User: The target is HybE, a [NiFe]-hydrogenase assembly chaperone from Alphaproteobacteria.

Target sequence: MTKASDFESAVCGAGERLANYYRTASDRMRELPVFNSRLDVEAVGFRPFGEYACGVLVAPWFMNLTICGAGRGALPPVSSGEAAQWRFPAGSASFVAADIEGFGLVHNCSLFSPMDEFADQAAARATATAVLDALFEEARVPTPEASGLDRRAMLFGTRRDARPSP

Starting 69-residue minibinder: MTLKELIRQVFTDMEGYVYFRYGDKDKEEVEEVLEKIDEYMEDADNTDDEEELINILIELLNYVREFMR

In silico complex, binder last:
């Protein structure tokens, strides 16, 4: 049975295993125009989330909010064509299930695809950190339309991620 | 992971991003873009040829980038 500090290590380990999976994928993606060569793969801010891990995966071609197993059981399965709903302190969000070869099931919520607007890793990491801070700490920070896109509304406002599979 | 699987993940992520980023502003145009992404995803599903997969990705990227401009 995993103690709290052992579980935090398992959570960070799960994030690093996912990052390593995507680093291997980078060799195949590097020559494609979707690839932002100023970025690297990085697991950002993985922390315990119930019995699971939650963090952001940054890659040269995507940034995803990710929930995955961390040694206390697998994520619940999701019916074909349905989204998984997860509740955060700031509100609920819809996630799409993906089966990662050699890792298992993950739930992803797309934050950016592609990564054109990020000039360097520090900018991508700062955005990933800001999303996690907003999700886990409160809804007290308004995200008005005047500052461009309201990322919280994009994450929490619709069921589009739950589109039926064809 | 195969190239097809990687490209499918890009298309799925791109659908989510387009919908969230632009869905309130240009609802009808966004629906058109999402349908186009679905068509490209089906095209990718119907081939195992890597050159064809790359061309499908390039066409989709050009389409979506023009919309996002």
């Amino acid at each position: 049975m995993t103690k709290a500090s052992d579980f935090e290590s398992a959570v960070c380990g799960a994030g690093e295993r996912l990052a390593n999976y995507y680093r291997t994928a980078s060799d195949r993606m590097r020559e494609l125009p979707v690839f932002n060569s100023r970025l690297d793969v990085e697991a950002v801010g993985f922390r315990p989330f119930g019995e699971y891990a939650c963090g952001v995966l940054v890659a040269p071609w995507f940034m995803n909010l990710t929930i995955c197993g961390a040694g206390r059981g697998a994520l619940p399965p999701v019916s074909s064509g349905e989204a998984a709903q997860w509740r955060f302190p700031a509100g609920s969000a819809s996630f799409v299930a993906a089966d990662i070869e050699g890792f298992g099931l993950v739930h992803n919520c797309s934050l950016f695809s592609p990564m054109d607007e990020f000039a360097d890793q520090a900018a991508a990491r700062a955005t990933a950190t800001a999303v996690l801070d907003a999700l886990f700490e409160e809804a007290r920070v308004p995200t008005p339309e005047a500052s461009g896109l309201d990322r919280r509304a994009m994450l929490f406002g619709t069921r589009r991620d739950a589109r039926p599979s064809p | 992971m195969t190239l097809k699987e990687l490209i499918r993940q890009v298309f799925t992520d791109m659908e989510g991003y387009v919908y969230f980023r632009y869905g309130d502003k240009d609802k009808e145009e966004v629906e058109e873009v999402l349908e186009k992404i679905d068509e490209y995803m089906e095209d990718a599903d119907n081939t195992d040829d890597e050159e064809e997969l790359i061309n499908i990705l390039i066409e989709l990227l050009n389409y979506v980038r023009e919309f996002m401009r």

How does the binder sit on it?

Model: The structures and binding effects described here are all computed, not measured. The binder mainly uses helices 1 and 3. Helix 1 lays Leu6 against the target's helical Ala25, Arg28 and Met29, and brings Asp13 and Tyr17 to its strands. Helix 3 covers the target's Leu32–Val34 loop with Ile54, Leu57, Ile58 and Leu61, flanked by Glu50 and Arg65.

User: Binder Tyr17 rests on target Leu111, Phe112 and Ser113. What does Y17E do to affinity?

Model: It lowers predicted affinity sharply. The pose shifts, and Glu17 keeps contact with target Phe112 but sits near Glu117. Lost ring packing and repulsion between the acids probably both contribute.

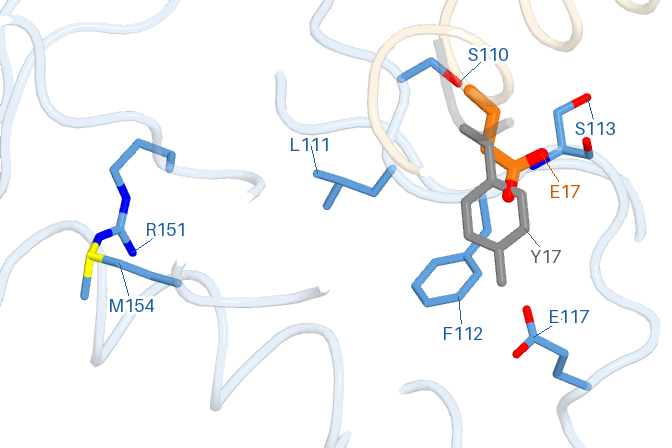
Y17E near target Leu111, Phe112, Ser113 and Glu117, with the old side chain gray, the new one orange and target residues blue. These views use one predicted model apiece and draw its polar contacts as dashes; the text follows the consensus of the predictions, so the two can differ.

User: Arg21 in binder helix 1 grazes target Arg151. Explain whether R21V gains or loses affinity against the running best.

Model: It is predicted to lose affinity. Val21 only brushes target Arg151, Arg152 and Phe156, while binder Leu61 gains contact with target Pro114. These contacts do not explain the loss.

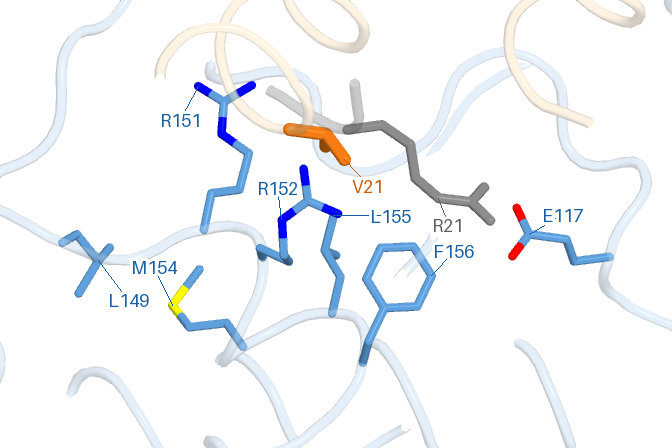
R21V with target Arg151, Arg152 and Phe156.

User: Binder Asp13 hydrogen-bonds to target Asn64 and has a backbone hydrogen bond with Ser110. Binder Arg65 hydrogen-bonds to the target's Pro33 backbone and forms a salt bridge with Asp116. Which direction does affinity move with D13E plus R65H?

Model: Steeply downward in the prediction, with no reliable placement of the binder. The longer acid may misalign the hydrogen bonding, and the shorter, mostly neutral histidine may lose the salt bridge, but their effects cannot be separated.

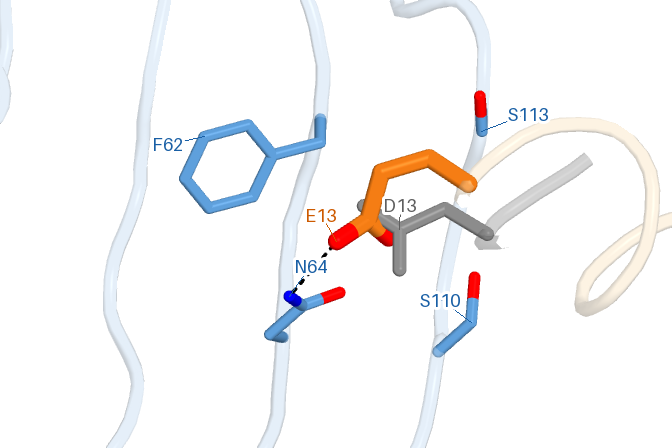
D13E with target Phe62, Asn64, Ser110 and Ser113.

User: Gln9 in binder helix 1 lightly touches target Tyr21, Tyr22 and Ile100, and binder Leu61 sits against target Pro33 and Val34. Suppose Q9H and L61I are introduced. What happens to binding?

Model: It is expected to weaken greatly, and no dependable pose emerges. Isoleucine branches closer to the backbone and may fit the loop poorly, though the histidine could equally be responsible.

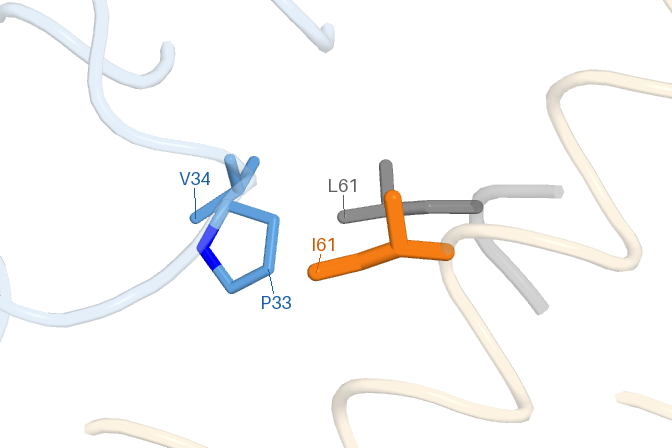
L61I beside target Pro33 and Val34.

User: Q9R changes that same glutamine, and E50P replaces the binder's salt-bridge partner for target Arg28. In deciding what to keep, should I expect a candidate with both to bind worse than the running best?

Model: Yes, far worse by the prediction, which leaves its position uncertain. Proline removes the charge and can disturb a helix, while arginine adds bulk and charge at another site. Either might matter.

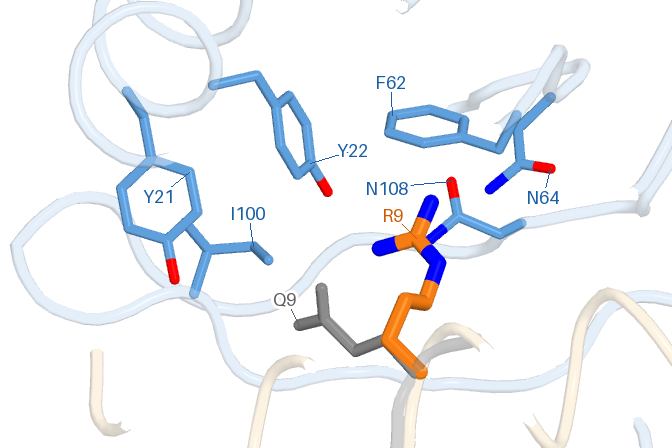
Q9R laid onto the earlier design's pose, near target Tyr21, Tyr22 and Ile100.

User: Gly16 in binder helix 1 has no lasting target contact. Does G16N make the binder less effective?

Model: Yes, modelled binding is weaker. Asn16 skims target Val96 and Ser110, perhaps placing a polar group near the strands without a good hydrogen-bond partner.

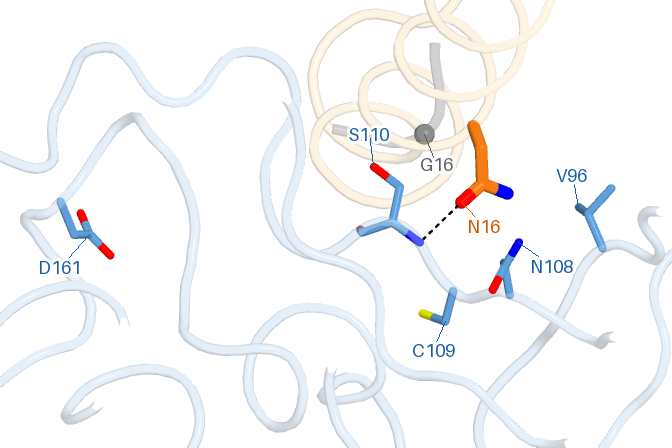
G16N with target Val96 and Ser110.

User: What do Y17F and L61Q together do to affinity, given binder Tyr17's contact with target Leu111–Ser113 and Leu61's with target Pro33 and Val34?

Model: They lower computed affinity considerably. In a shifted pose, Phe17 retains only target Phe112, and Gln61 only target Val34. The tyrosine hydroxyl may matter, or polar glutamine may suit the nonpolar loop poorly.

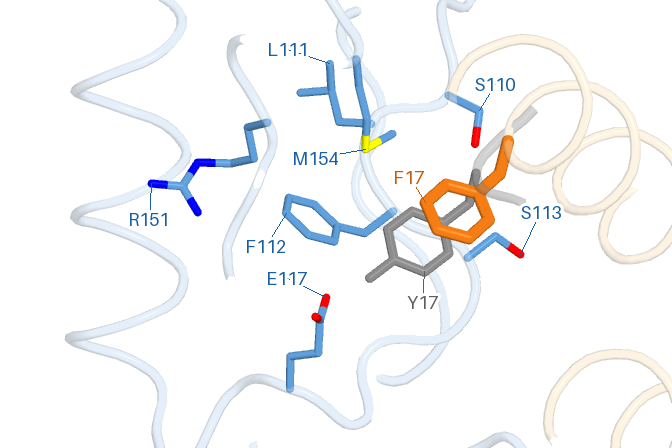
Y17F near target Leu111, Phe112 and Ser113.

User: Binder Glu50 pairs with target Arg28, and binder Ile54 leans on target Leu32. Explain whether E50Y with I54F gains or loses affinity.

Model: This candidate is predicted to lose a great deal, and it cannot be placed with confidence. Tyrosine cannot preserve the salt bridge, and the new rings might also crowd the interface.

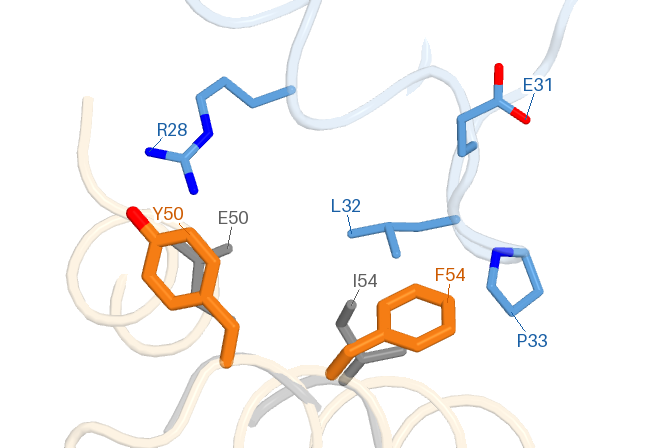
I54F and E50Y laid onto the earlier design's pose, with target Arg28 and Leu32.

User: Which way does affinity move with R65M, replacing the binder arginine that holds target Pro33 and Asp116?

Model: Downward, as modelled. The binder shifts, Met65 settles on target Pro114, and binder Gln9 packs against and hydrogen-bonds to target Tyr22. These gains apparently do not repay the lost salt bridge and backbone hydrogen bond.

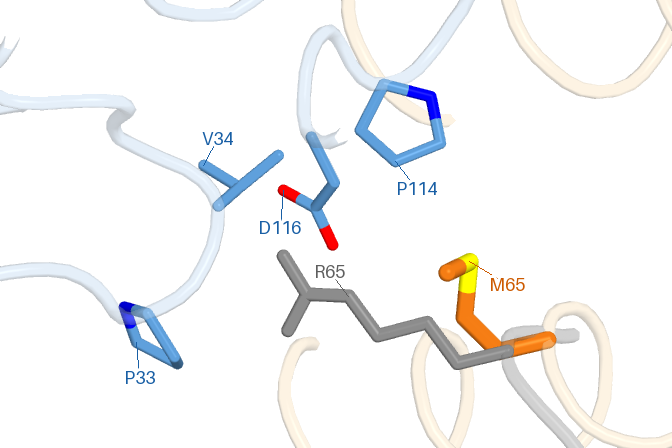
R65M with target Pro33, Pro114 and Asp116.

User: Binder Asp13 bonds with target Asn64 and Ser110, while Glu15, on the same helix, just reaches target Arg163. Suppose D13A and E15D are introduced. What happens?

Model: Predicted binding weakens greatly. The pose moves, and Ala13 keeps the backbone bond with target Ser110 but loses Asn64, while Asp15 grazes target Arg159. Binder Thr12 and Leu61 pick up target Val96 and Pro114, respectively. The missing Asn64 bond is a plausible cause, though not an isolated one.

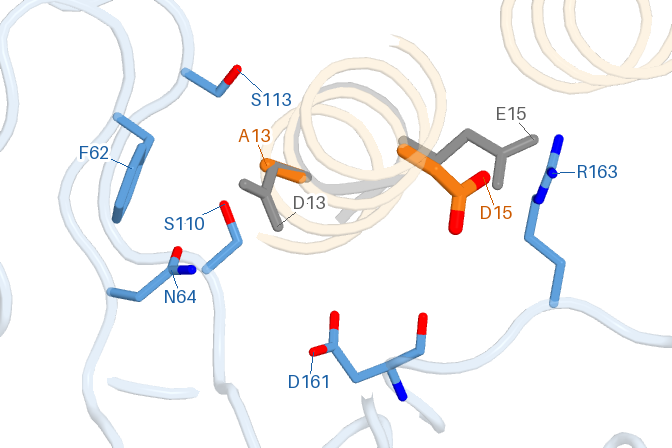
D13A and E15D with target Asn64, Ser110 and Arg163.

User: E50M alone removes the binder acid facing target Arg28. Should this candidate bind worse than the running best?

Model: Yes, it is predicted to bind far worse, with no trustworthy pose. Methionine suits helices, so the lost charge pairing is the likely cause. That loss could also account for the proline and tyrosine candidates.

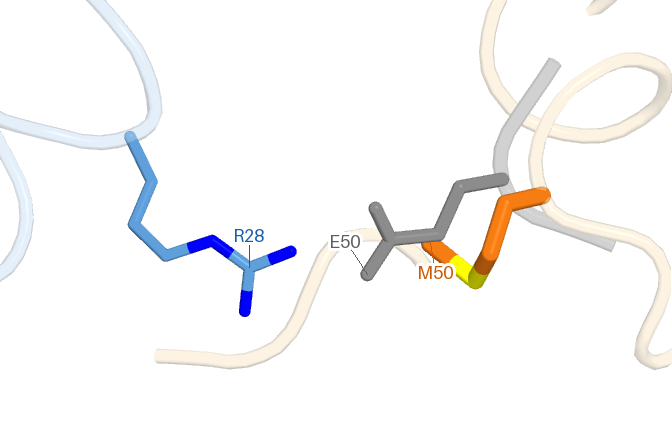
E50M laid onto the earlier design's pose, beside target Arg28.

User: Phe20 in binder helix 1 lies against target Met154. Does F20A render the binder less effective?

Model: No, it is predicted to bind better, and it replaces the starting design as the running best. Ala20 makes no persistent contact, the pose shifts, and binder Leu61 reaches target Pro114. Removing the ring may let the binder seat better. The Pro114 contact alone is not enough, since losing candidates gain it too.

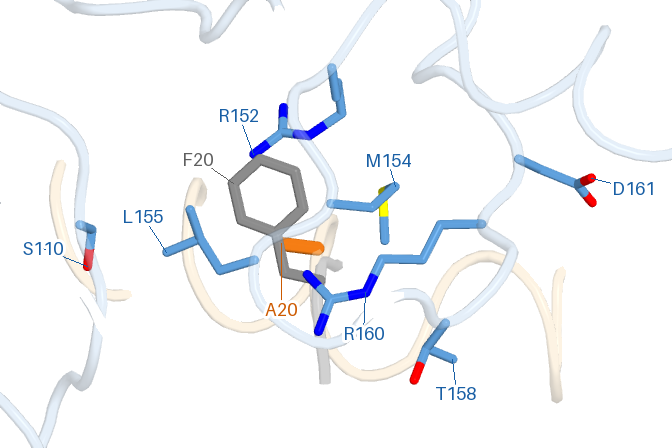
F20A with target Met154, Leu155 and Arg160.

User: With F20A carried forward, binder Glu15 forms a salt bridge with target Arg163, and binder Asp13 still bonds with target Asn64 and Ser110. What do D13Q and E15K do to affinity?

Model: They lower predicted affinity steeply. Gln13 trades those bonds for packing against target Phe62, and Lys15 has no stable partner. As the pose shifts, binder Met14 and Arg65 lose backbone hydrogen bonds with target Ser113 and Pro33, respectively. Either the longer amide or the charge reversal could drive this.

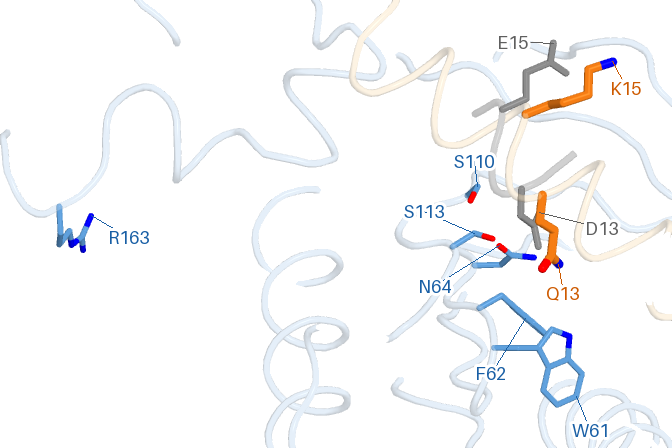
D13Q and E15K with target Phe62, Asn64, Ser110 and Arg163.

User: Asp24, in a binder loop, has no consistent target contact, and binder Ile54 touches target Leu32. Explain whether D24I with I54K gains or loses affinity.

Model: It gains predicted affinity, so both substitutions join F20A in the running best. Ile24 also lacks a consistent contact, while Lys54 still rests on target Leu32, presumably through its hydrocarbon stem. In the shifted pose, binder Met1 meets target Ala25, binder Gln9 hydrogen-bonds to target Tyr21, and binder Met68 meets target Pro114. This reseating may explain the gain, but neither substitution can be credited alone.

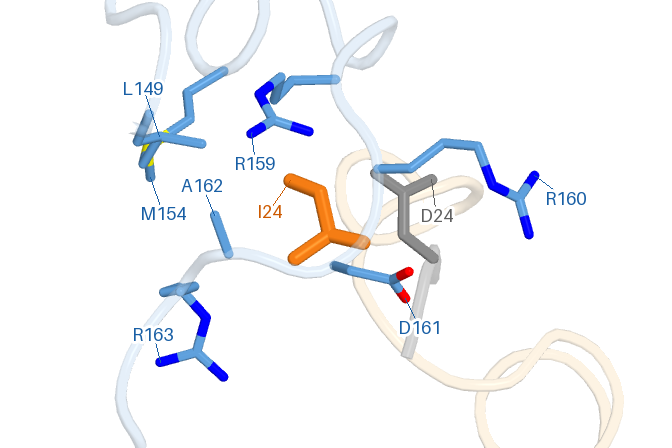
D24I with target Met154, Arg159, Arg160 and Asp161.

User: Phe67 in binder helix 3 makes no sustained contact with the target. Which direction does affinity move with F67Y?

Model: Downward, according to the prediction. Tyr67 makes none either, although the pose shifts and binder Tyr19 gains target Arg159. The contacts offer no clear reason.

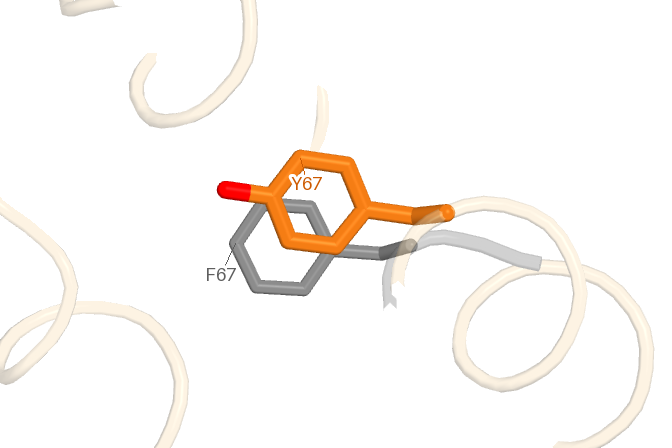
F67Y with the old binder laid onto the new pose and no target residue close enough to draw.

User: Val10 in binder helix 1 brushes target Met29, Trp61 and Ser113, and binder Arg65 still holds target Pro33 and Asp116. Suppose V10F and R65G are introduced. What happens to binding?

Model: It is expected to weaken sharply. Phe10 presses against target Val34, Ser113 and Pro114, but Gly65 loses the arginine's contacts. Binder Met1 and Leu6 shift onto target Tyr22, while binder Met1, Gln9 and Met14 lose their packing or hydrogen bonds with target Ala25, Tyr21 and Ser113, respectively. Removing arginine probably hurts, as with R65M, and the bulky ring or helix-loosening glycine may add to the cost.

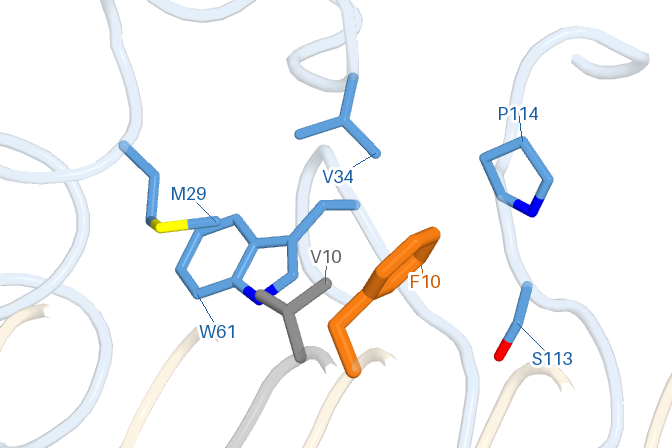
V10F with target Val34, Ser113 and Pro114.

User: Which design is best overall?

Model: The one carrying F20A, D24I and I54K. It is predicted to bind far better than the start, with a confidently modelled interface.

Its sequence: MTLKELIRQVFTDMEGYVYARYGIKDKEEVEEVLEKIDEYMEDADNTDDEEELKNILIELLNYVREFMR

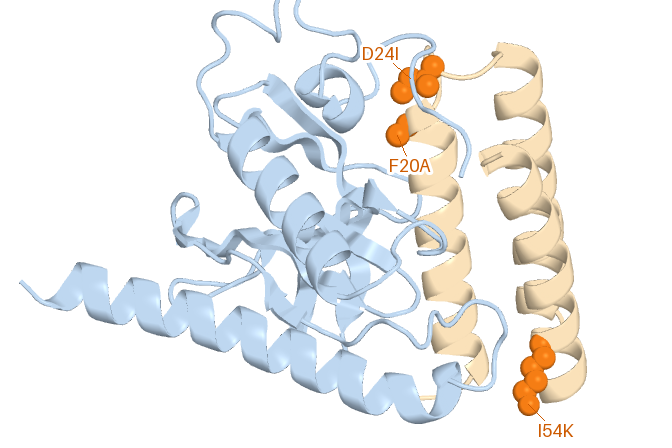
The whole final complex, with the target pale blue, the binder pale orange, and the F20A, D24I and I54K side chains as orange spheres.

User: What does this target want from a binder?

Model: The predictions favor a nonpolar stretch of helix 3 between charged anchors. Binder Leu57, Ile58 and Leu61 cover the target's Leu32–Val34 loop, with Glu50 paired to target Arg28 and Arg65 to target Asp116. Single substitutions support both anchors. Binder position 54 can meet target Leu32 with either isoleucine or lysine.

On helix 1, they favor Tyr17 against target Phe112, glycine over asparagine at 16, alanine over phenylalanine at 20, and arginine over valine at 21. Binder Asp13, bonded to target Asn64, looks worth keeping, although it and Leu61 change only alongside other residues.

The predictions discourage neutralizing either anchor, placing an acid beside target Glu117, and trading salt bridges or hydrogen bonds for extra packing.